Minibinder variants against a Paenibacillus YgiT-type zinc finger domain-containing protein

The binder covers a mostly helical surface of the YgiT-type zinc finger domain-containing protein from Paenibacillus. Leucines, an isoleucine and a tryptophan form a nonpolar patch there, bordered by acidic and basic side chains and a short stretch of strand.

Target sequence: MYNEGQLHQTCRCGGEMIIHMHTLIYKGKVKITNVPVFMCQSCFQYKPHPAVKNDLSRLIQELGGNPKRSRFSFTEHNEWASVVNDTFNDNGGRVEVLEQAVQQALSERIDLLLDLFRIASEAADKKWMEELEDRLLRLVPHTVSRIV

Starting design: NNMTDEEREAERRAAAERLFNYGKRRYPGLSERLLRRLRRFLKFLTRVPPEDISEEELESIVDAYIELLLAAQ

Predicted starting complex, target first:
């Protein structure tokens, strides 16, 4: 579905929400950087992007109620976030061309992961194959695929 | 956690550079196009490496990737 685009949508207030890479602070102790959020340009409300919402929730649950003080990038926990963050940095944050650049970057990342999967398969490394499949599953729903 | 983000990123860059130099030594004469692909791959690989992987195992992955690139020509 492409009615709203991957990197923007309409806010409940009527304004435009645009993707932004945010640092979330959990329990005043854990800084989670590079979290993709939609942020409204009019009212400044924000929410996690749908592509990362479940993984972010799982990560927060794993951190628990009394986490150790730490700082890490969310891109280590969600492959889609990794792609978007790299694309954002490579394009200087230019929003109007970012949708197309993300689609190209998704395709390239999928190709790299498939190369790794082939290597893991030849090594009969089932654990690594499962990890690579999980990373691929975070990307495939967001492609405008021409593989039919 | 006993490392800053900057220190972690520096370690990743150093690991990618070591593996790149390993690949160049192992496969002398790679074209500039293939070297650029190898560098991109290693930047990606070292960001989220396989769990509990050794340097020797990472070198084996480099060998396998370069052989995939050469076979695709």
């Amino acid at each position: 579905m492409y009615n709203e685009g991957q990197l923007h949508q309409t806010c409940r207030c009527g304004g435009e929400m645009i993707i932004h890479m945010h640092t979330l602070i959990y329990k005043g102790k854990v800084k989670i950087t590079n979290v993709p959020v939609f942020m409204c340009q009019s009212c400044f409300q924000y929410k996690p992007h749908p592509a990362v919402k479940n993984d972010l929730s799982r990560l927060i649950q794993e951190l628990g109620g009394n986490p150790k003080r730490s700082r890490f990038s969310f891109t280590e926990h969600n492959e889609w976030a990794s792609v978007v963050n790299d694309t954002f940095n490579d394009n200087g944050g230019r929003v109007e061309v970012l949708e197309q650049a993300v689609q190209q970057a998704l395709s390239e990342r999928i190709d790299l992961l498939l190369d790794l999967f082939r290597i893991a398969s030849e090594a009969a490394d089932k654990k690594w194959m499962e990890e690579l499949e999980d990373r691929l599953l975070r990307l495939v729903p967001h492609t405008v695929s021409r593989i039919v | 956690n006993n490392m800053t983000d900057e220190e972690r990123e520096a370690e990743r860059r150093a690991a990618a550079e070591r593996l790149f130099n390993y690949g160049k030594r192992r496969y002398p004469g790679l074209s500039e196009r293939l070297l650029r692909r190898l560098r991109r791959f290693l930047k990606f690989l070292t960001r989220v490496p396989p769990e509990d992987i050794s340097e020797e195992e990472l070198e084996s992955i480099v060998d396998a990737y370069i052989e995939l690139l050469l076979a695709a020509q």

The 73-residue starting design meets this surface mainly through helix 2, helix 3 and the loop between them, while helix 1 reaches the target's Arg71 and Glu76. Every structure and every effect on binding described here is computed, not measured. Each candidate carries one or two mutations and is compared with the running best from which it is made, initially the starting design.

1. D5Q with R40Y ranks lower than the starting design. Before the change, the binder's Asp5 in helix 1 lies against the target's Arg71 and forms a salt bridge with it, while Arg40 in binder helix 2 only grazes the target's Glu108. Both mutations remove a charge, but the candidate cannot be placed reliably on the target, and their effects cannot be separated.

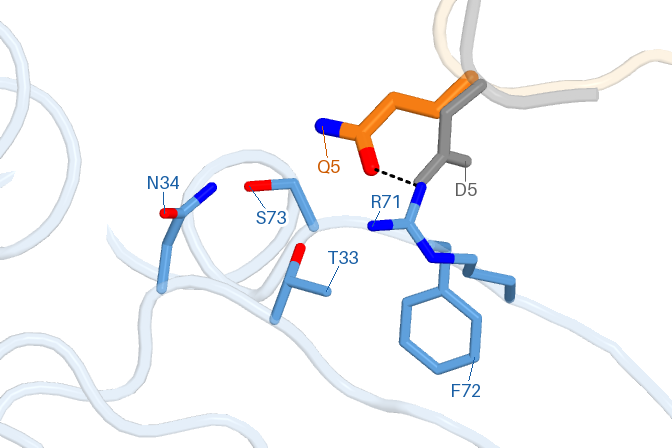
D5Q, with the old side chain in gray, the new one in orange, and target residues including Arg71, Phe72 and Ser73 in blue. Only one of the repeated predictions is pictured each time, with dashes for its possible hydrogen bonds; the text counts only contacts that most of the models share.

2. L45V is computed to be unfavorable. Leu45, in binder helix 2, makes only light contact with the target's Leu116, and the valine variant has no dependable pose. Valine is shorter and β-branched, so it may support the helix or its packing less well.

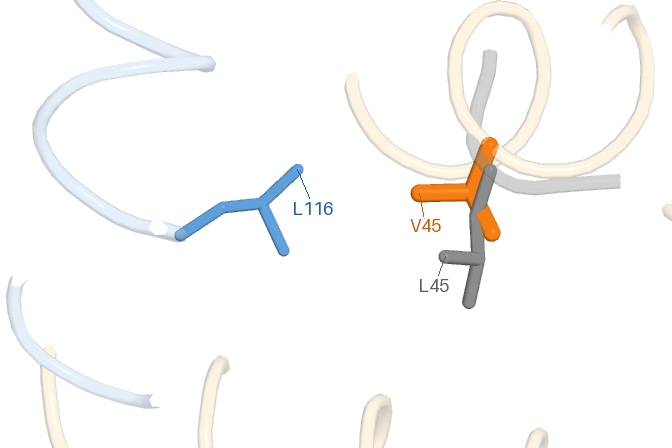
L45V beside the target's Leu116.

3. Combining R47K and L68E leaves the ranking about the same, and neither is carried forward. In binder helix 2, Lys47 keeps arginine's salt bridge to the target's Asp86, though it sits near the like-charged target Arg109. In binder helix 3, Leu68 rests on the target's Asp115, Arg118 and Ile119; glutamate trades that packing for a salt bridge to Arg118, close to the target's acidic Asp115 and Glu122. The gains and losses may roughly cancel.

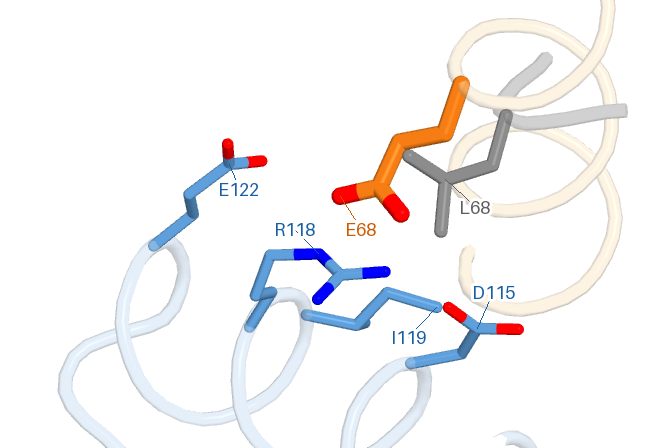
L68E among the target's Asp115, Arg118, Ile119 and Glu122.

4. With A64F, the candidate ranks lower. Ala64 in binder helix 3 sits directly against the target's Ile119. The prediction settles on no clear arrangement with phenylalanine, plausibly because a ring does not fit where a methyl group already meets the target.

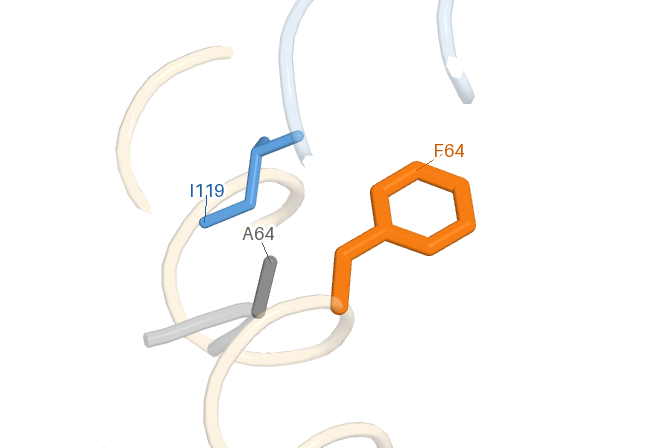
A64F next to the target's Ile119.

5. E51A is computed to be neutral and is not kept. The binder's loop residue Glu51 pairs with the target's Lys127 but also lies near the target's Glu131, whereas alanine makes no lasting contact. Giving up an attraction and a repulsion together probably costs little.

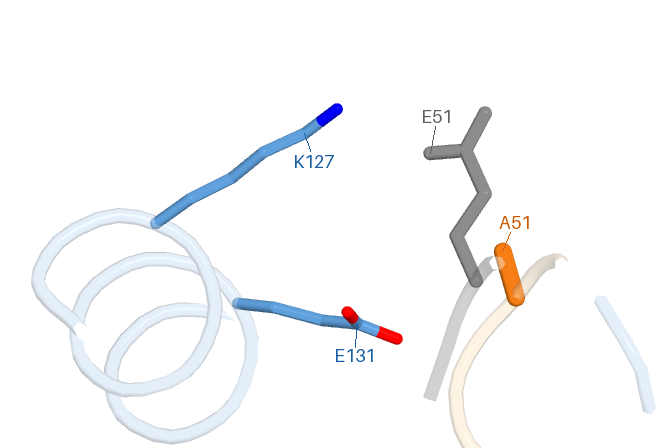
E51A with the target's Lys127 and Glu131.

6. The pair R40Y and P50S is computed to be unfavorable. In the running best, binder Arg40 brushes the target's Glu108, and Pro50 in the binder's loop lies against the target's Trp128. The new contacts are uncertain. Serine could loosen the loop and give up nonpolar packing, but R40Y also appears in candidate 1 and may contribute to both results.

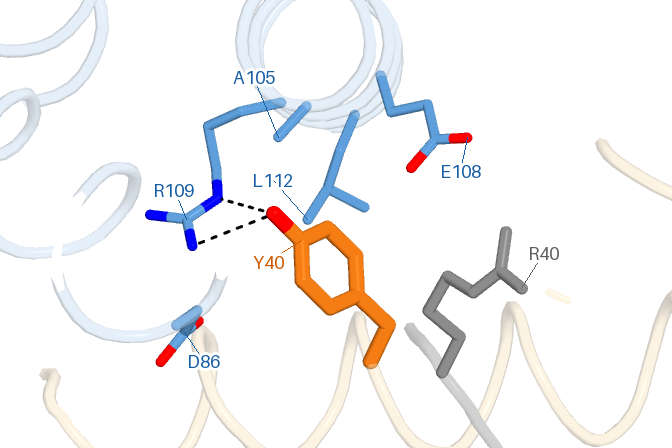
R40Y and the target's Asp86, Ala105, Glu108, Arg109 and Leu112.

7. A candidate carrying E51R and L68F ranks lower. Arginine reverses the charge of the binder loop residue that pairs with the target's Lys127, and phenylalanine enlarges the helix 3 side chain resting on the target's Asp115, Arg118 and Ile119. Repulsion or crowding could be responsible, but there is no trustworthy model of the complex to distinguish them.

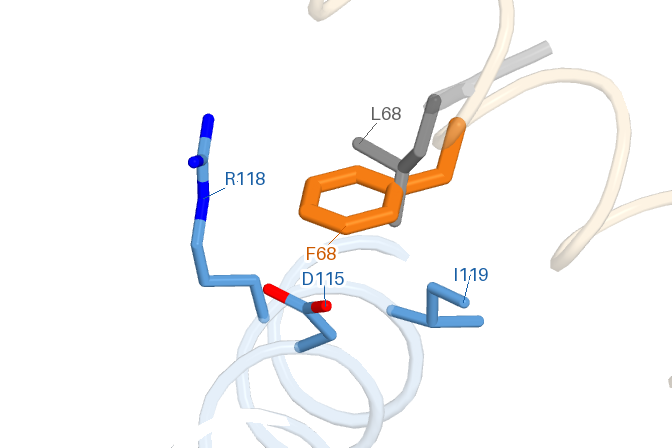
L68F beside the target's Asp115, Arg118 and Ile119.

8. R47I ranks lower than the running best. Isoleucine cannot make the salt bridge that Arg47 in binder helix 2 forms with the target's Asp86, and the binder's placement becomes uncertain. Since lysine is tolerated in candidate 3, a long, positively charged side chain seems to matter here.

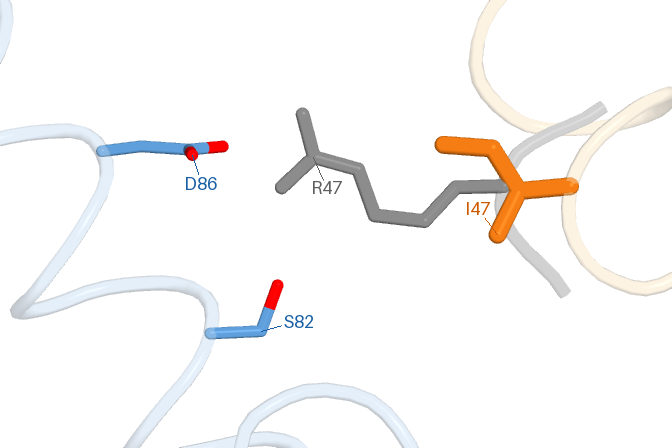
R47I near the target's Ser82 and Asp86.

9. The mutation P50Y is computed to be unfavorable. The binder's Pro50 both meets the target's Trp128 and restricts the loop backbone. Tyrosine could in principle lie against a tryptophan, yet no convincing pose emerges, which suggests that proline's compact shape or rigidity suits this position.

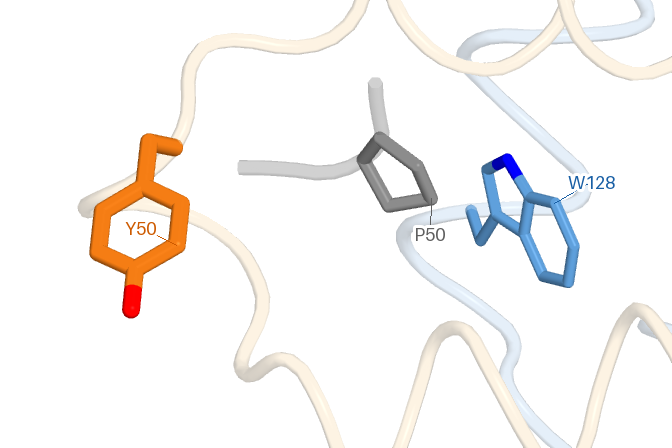
P50Y by the target's Trp128, with the variant overlaid on the earlier design's pose.

10. Together, D5A and E51K rank about level with the running best, which stays in place. Binder Ala5 only skims the target's Arg71, where aspartate forms a salt bridge, and binder Lys51 finds no steady partner in place of the target's Lys127. Neither salt bridge appears essential. This points toward R40Y in candidate 1 and L68F in candidate 7, without isolating either.

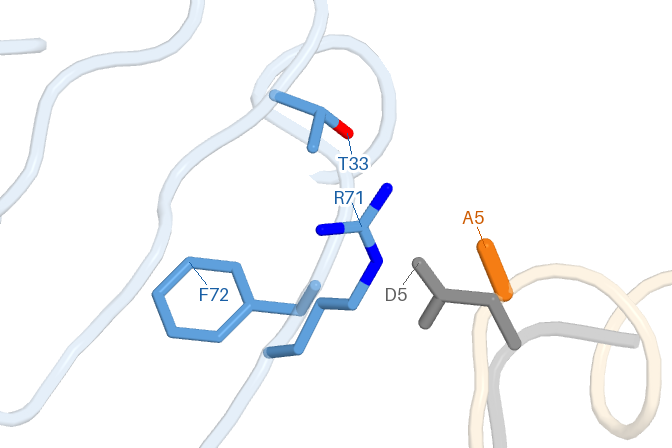
D5A with the target's Thr33, Arg71 and Phe72.

11. For Y65F, the computed effect is unfavorable. Tyr65 in binder helix 3 lies against the target's Asp115, and the variant's position on the target is unresolved. Only a hydroxyl is removed. It may suit the polar surroundings, but no hydrogen bond to the target is evident, so the contacts do not fully explain the result.

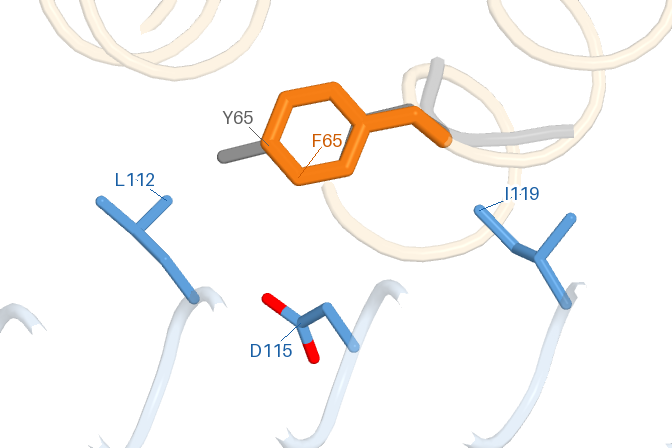
Y65F alongside the target's Leu112, Asp115 and Ile119.

12. R40S combined with F44R ranks lower. In binder helix 2, Arg40 hardly reaches the target's Glu108, whereas Phe44 nestles among the target's Arg109, Leu112, Leu113, Leu116 and Arg135. The candidate yields no reliable complex. A positive charge among leucines and arginines is a likely liability, although a contribution from R40S cannot be excluded.

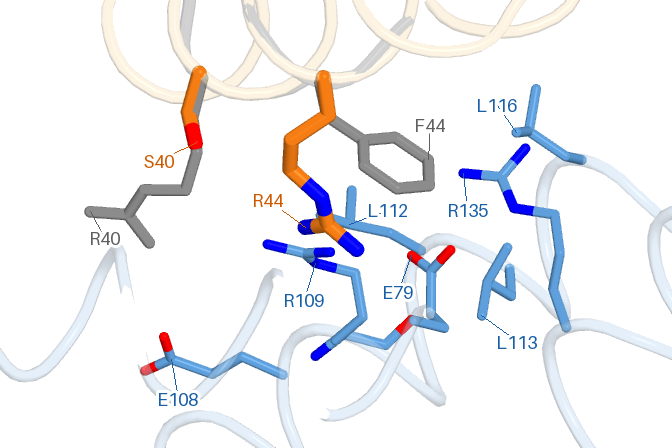
F44R and R40S overlaid on the earlier design's pose, with target residues including Glu108, Arg109, Leu112, Leu116 and Arg135.

13. R12N makes no appreciable difference to the ranking and is set aside. Arg12 in binder helix 1 forms a salt bridge with the target's Glu76, while the shorter, uncharged asparagine has no persistent contact. As with Asp5, a charge pair from this helix seems to add little, perhaps because water competes for it.

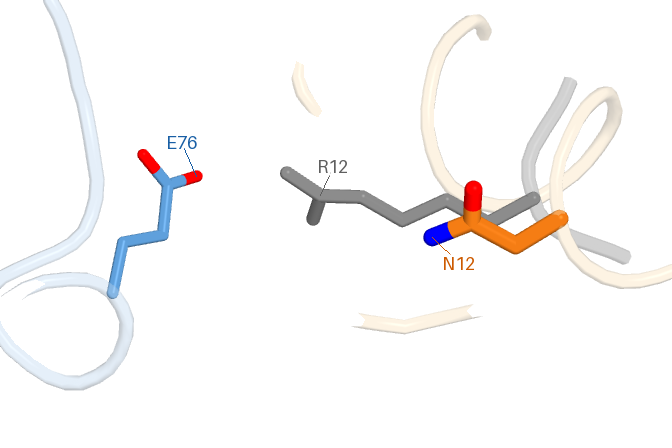
R12N opposite the target's Glu76.

14. Introducing R47P is computed to be unfavorable. Proline removes the charge that pairs the binder's Arg47 with the target's Asp86, and the pose is left in doubt. This agrees with the isoleucine result, and proline may also distort helix 2 because it lacks a backbone amide hydrogen.

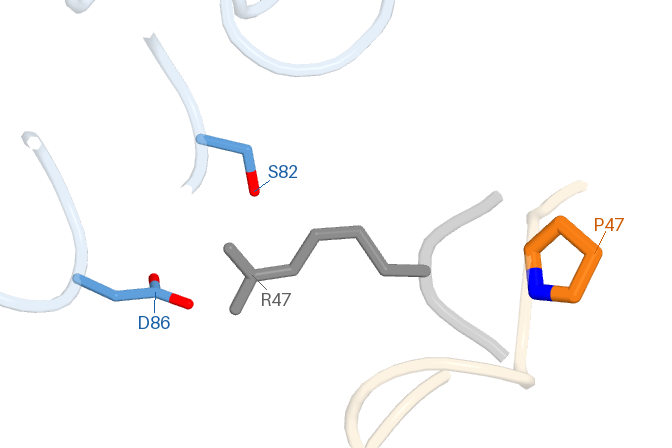
R47P with the target's Ser82 and Asp86.

15. P49A with I53Y ranks far higher and becomes the running best. Neither Pro49 nor Ile53 in the binder's loop holds a steady contact with the target. Now Tyr53 lies against the target's Trp128 and hydrogen-bonds to the target's Asp125, while Ala49 lightly touches Trp128. Nearby, binder Leu45 settles against that tryptophan, the backbone of binder Val48 hydrogen-bonds to it, and binder Ile61 meets the target's Ile119. The binder loses Asp5's packing with target Arg71, Phe44's with target Arg135, and Glu51's salt bridge to target Lys127. Closer enclosure of Trp128 probably explains the gain. Tyrosine makes the more direct contacts, but removing the proline may let the loop adjust, so the credit belongs to the pair.

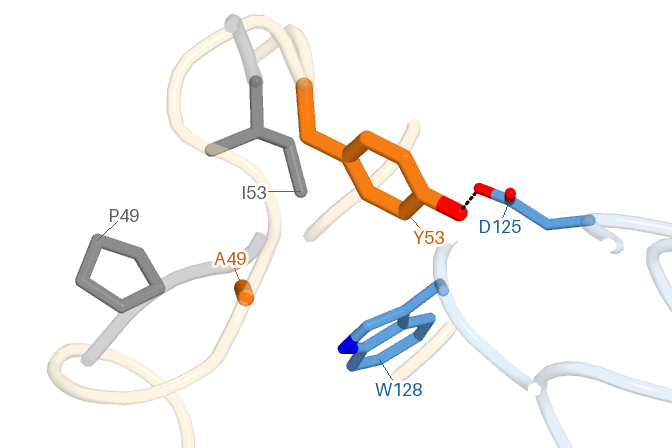
I53Y and P49A beside the target's Asp125 and Trp128.

16. F44L is computed to be favorable and is carried forward with P49A and I53Y. In binder helix 2, leucine contacts the same target residues as phenylalanine: Arg109, Leu112, Leu113 and Leu116. The differences lie elsewhere, as binder Lys43 and Arg47 gain salt bridges to the target's Asp86 and Glu79 respectively, and binder Asp5 hydrogen-bonds to the backbone of the target's Ser73. The smaller side chain may let the helix seat better while keeping the patch covered.

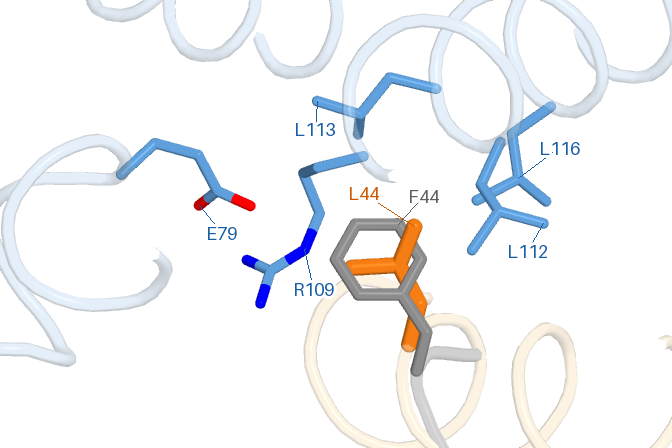
F44L among the target's Glu79, Arg109, Leu112, Leu113 and Leu116.

17. With E9D and F41I, the ranking is essentially unchanged, so the running best stands. Shortening Glu9 in binder helix 1 removes a close approach to the like-charged target Glu76. In binder helix 2, Ile41 keeps phenylalanine's contacts with the target's Leu112 and Leu116 but misses the target's Ile119, which binder Tyr65 now meets. The salt bridge from binder Lys43 to target Asp86 also goes. These small changes may offset one another.

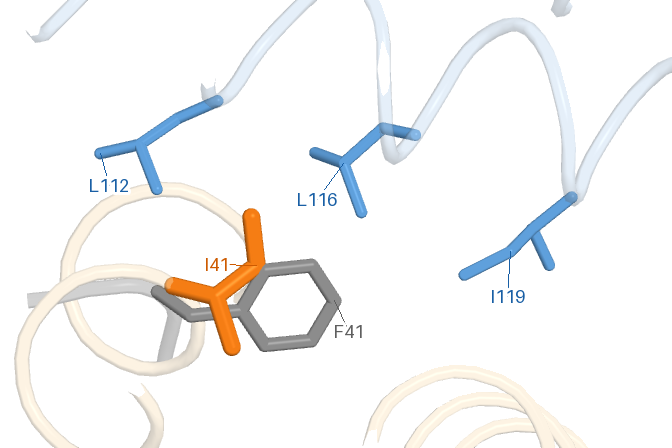
F41I facing the target's Leu112, Leu116 and Ile119.

18. L45R ranks far lower. Leu45 in binder helix 2 lies against the target's Trp128 in the running best; arginine instead pairs with the target's Glu76, and the binder shifts. Binder Thr46 gains a hydrogen bond to Trp128 and binder Tyr65 reaches the target's Ile119, but helix 1 loses its contacts with the target's Phe72 and Ser73 and its own salt bridge to Glu76. The new interactions apparently do not repay the lost nonpolar packing and the displacement.

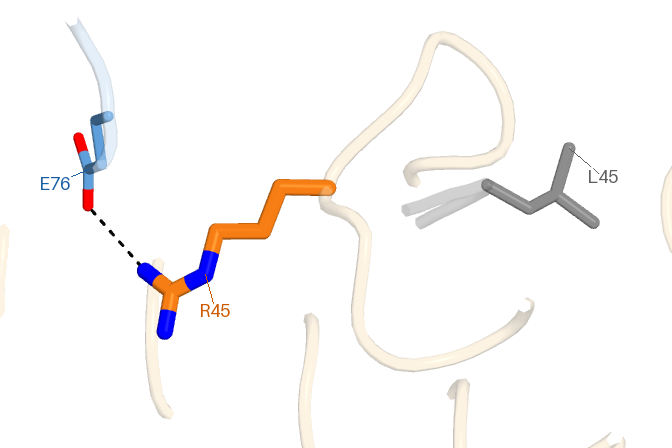
L45R and the target's Glu76, with the old binder overlaid on the new pose.

19. E9N plus Y53K is computed to be neutral, and neither mutation is retained. Binder Asn9 no longer puts a negative charge near the target's Glu76. In the binder's loop, Lys53 still lies along the target's Trp128 and replaces tyrosine's hydrogen bond to the target's Asp125 with a salt bridge. Lysine's hydrocarbon stem and charged tip seem able to cover both of tyrosine's roles, though E9N could mask a small cost.

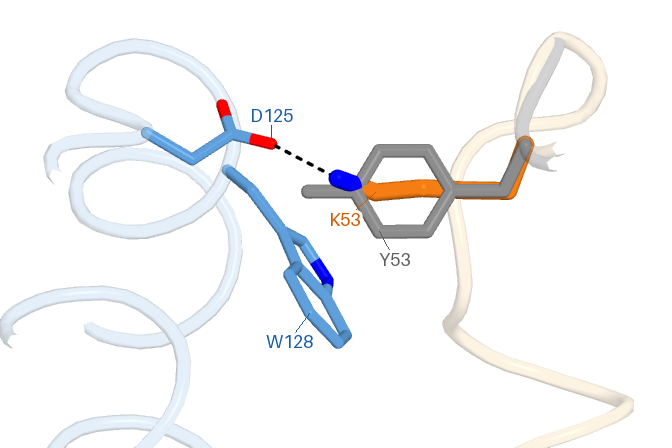
Y53K next to the target's Asp125 and Trp128.

The best design overall is candidate 16, which carries F44L, P49A and I53Y. It ranks far higher than the start, and its interface is predicted with confidence.

Final design: NNMTDEEREAERRAAAERLFNYGKRRYPGLSERLLRRLRRFLKLLTRVAPEDYSEEELESIVDAYIELLLAAQ

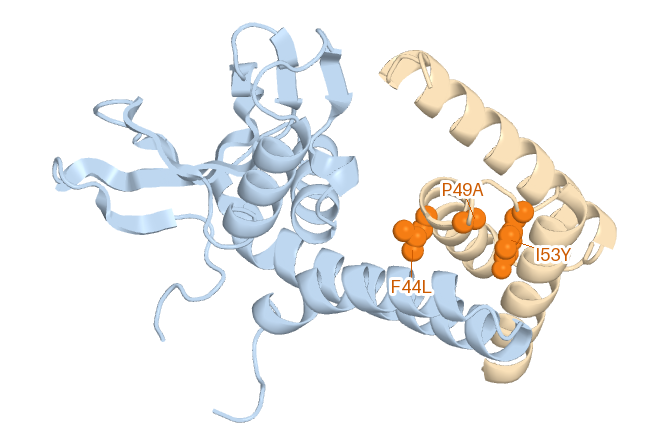
The whole final complex, with the target in pale blue, the binder in pale orange, and the side chains that differ from the start as orange spheres.

The predictions favor a binder that surrounds the target's Trp128. Binder Leu45, Pro50, Tyr53 and Ile61 lie against it, and the Val48 backbone supplies a hydrogen bond. Position 53, with alanine at 49, appears to suit a side chain that can both rest on the ring and offer a polar tip to the target's Asp125, as tyrosine and lysine do.

Over the target's Leu112, Leu113, Leu116 and Ile119, the predictions favor nonpolar side chains of fitting size: leucine over phenylalanine at binder position 44, phenylalanine or isoleucine at 41, and a small alanine at 64. Along the polar border they favor tyrosine at 65 and a long positive side chain at 47, which together with binder Lys43 meets the target's Glu79 and Asp86. Binder positions 5, 9, 12 and 51 look more forgiving.

For predicted binding, the changes to avoid are arginine on the nonpolar face at 45 and probably 44, valine at 45, a bulky ring at 64, loss of the hydroxyl at 65, replacement of Pro50, and isoleucine or proline in place of the positive charge at 47.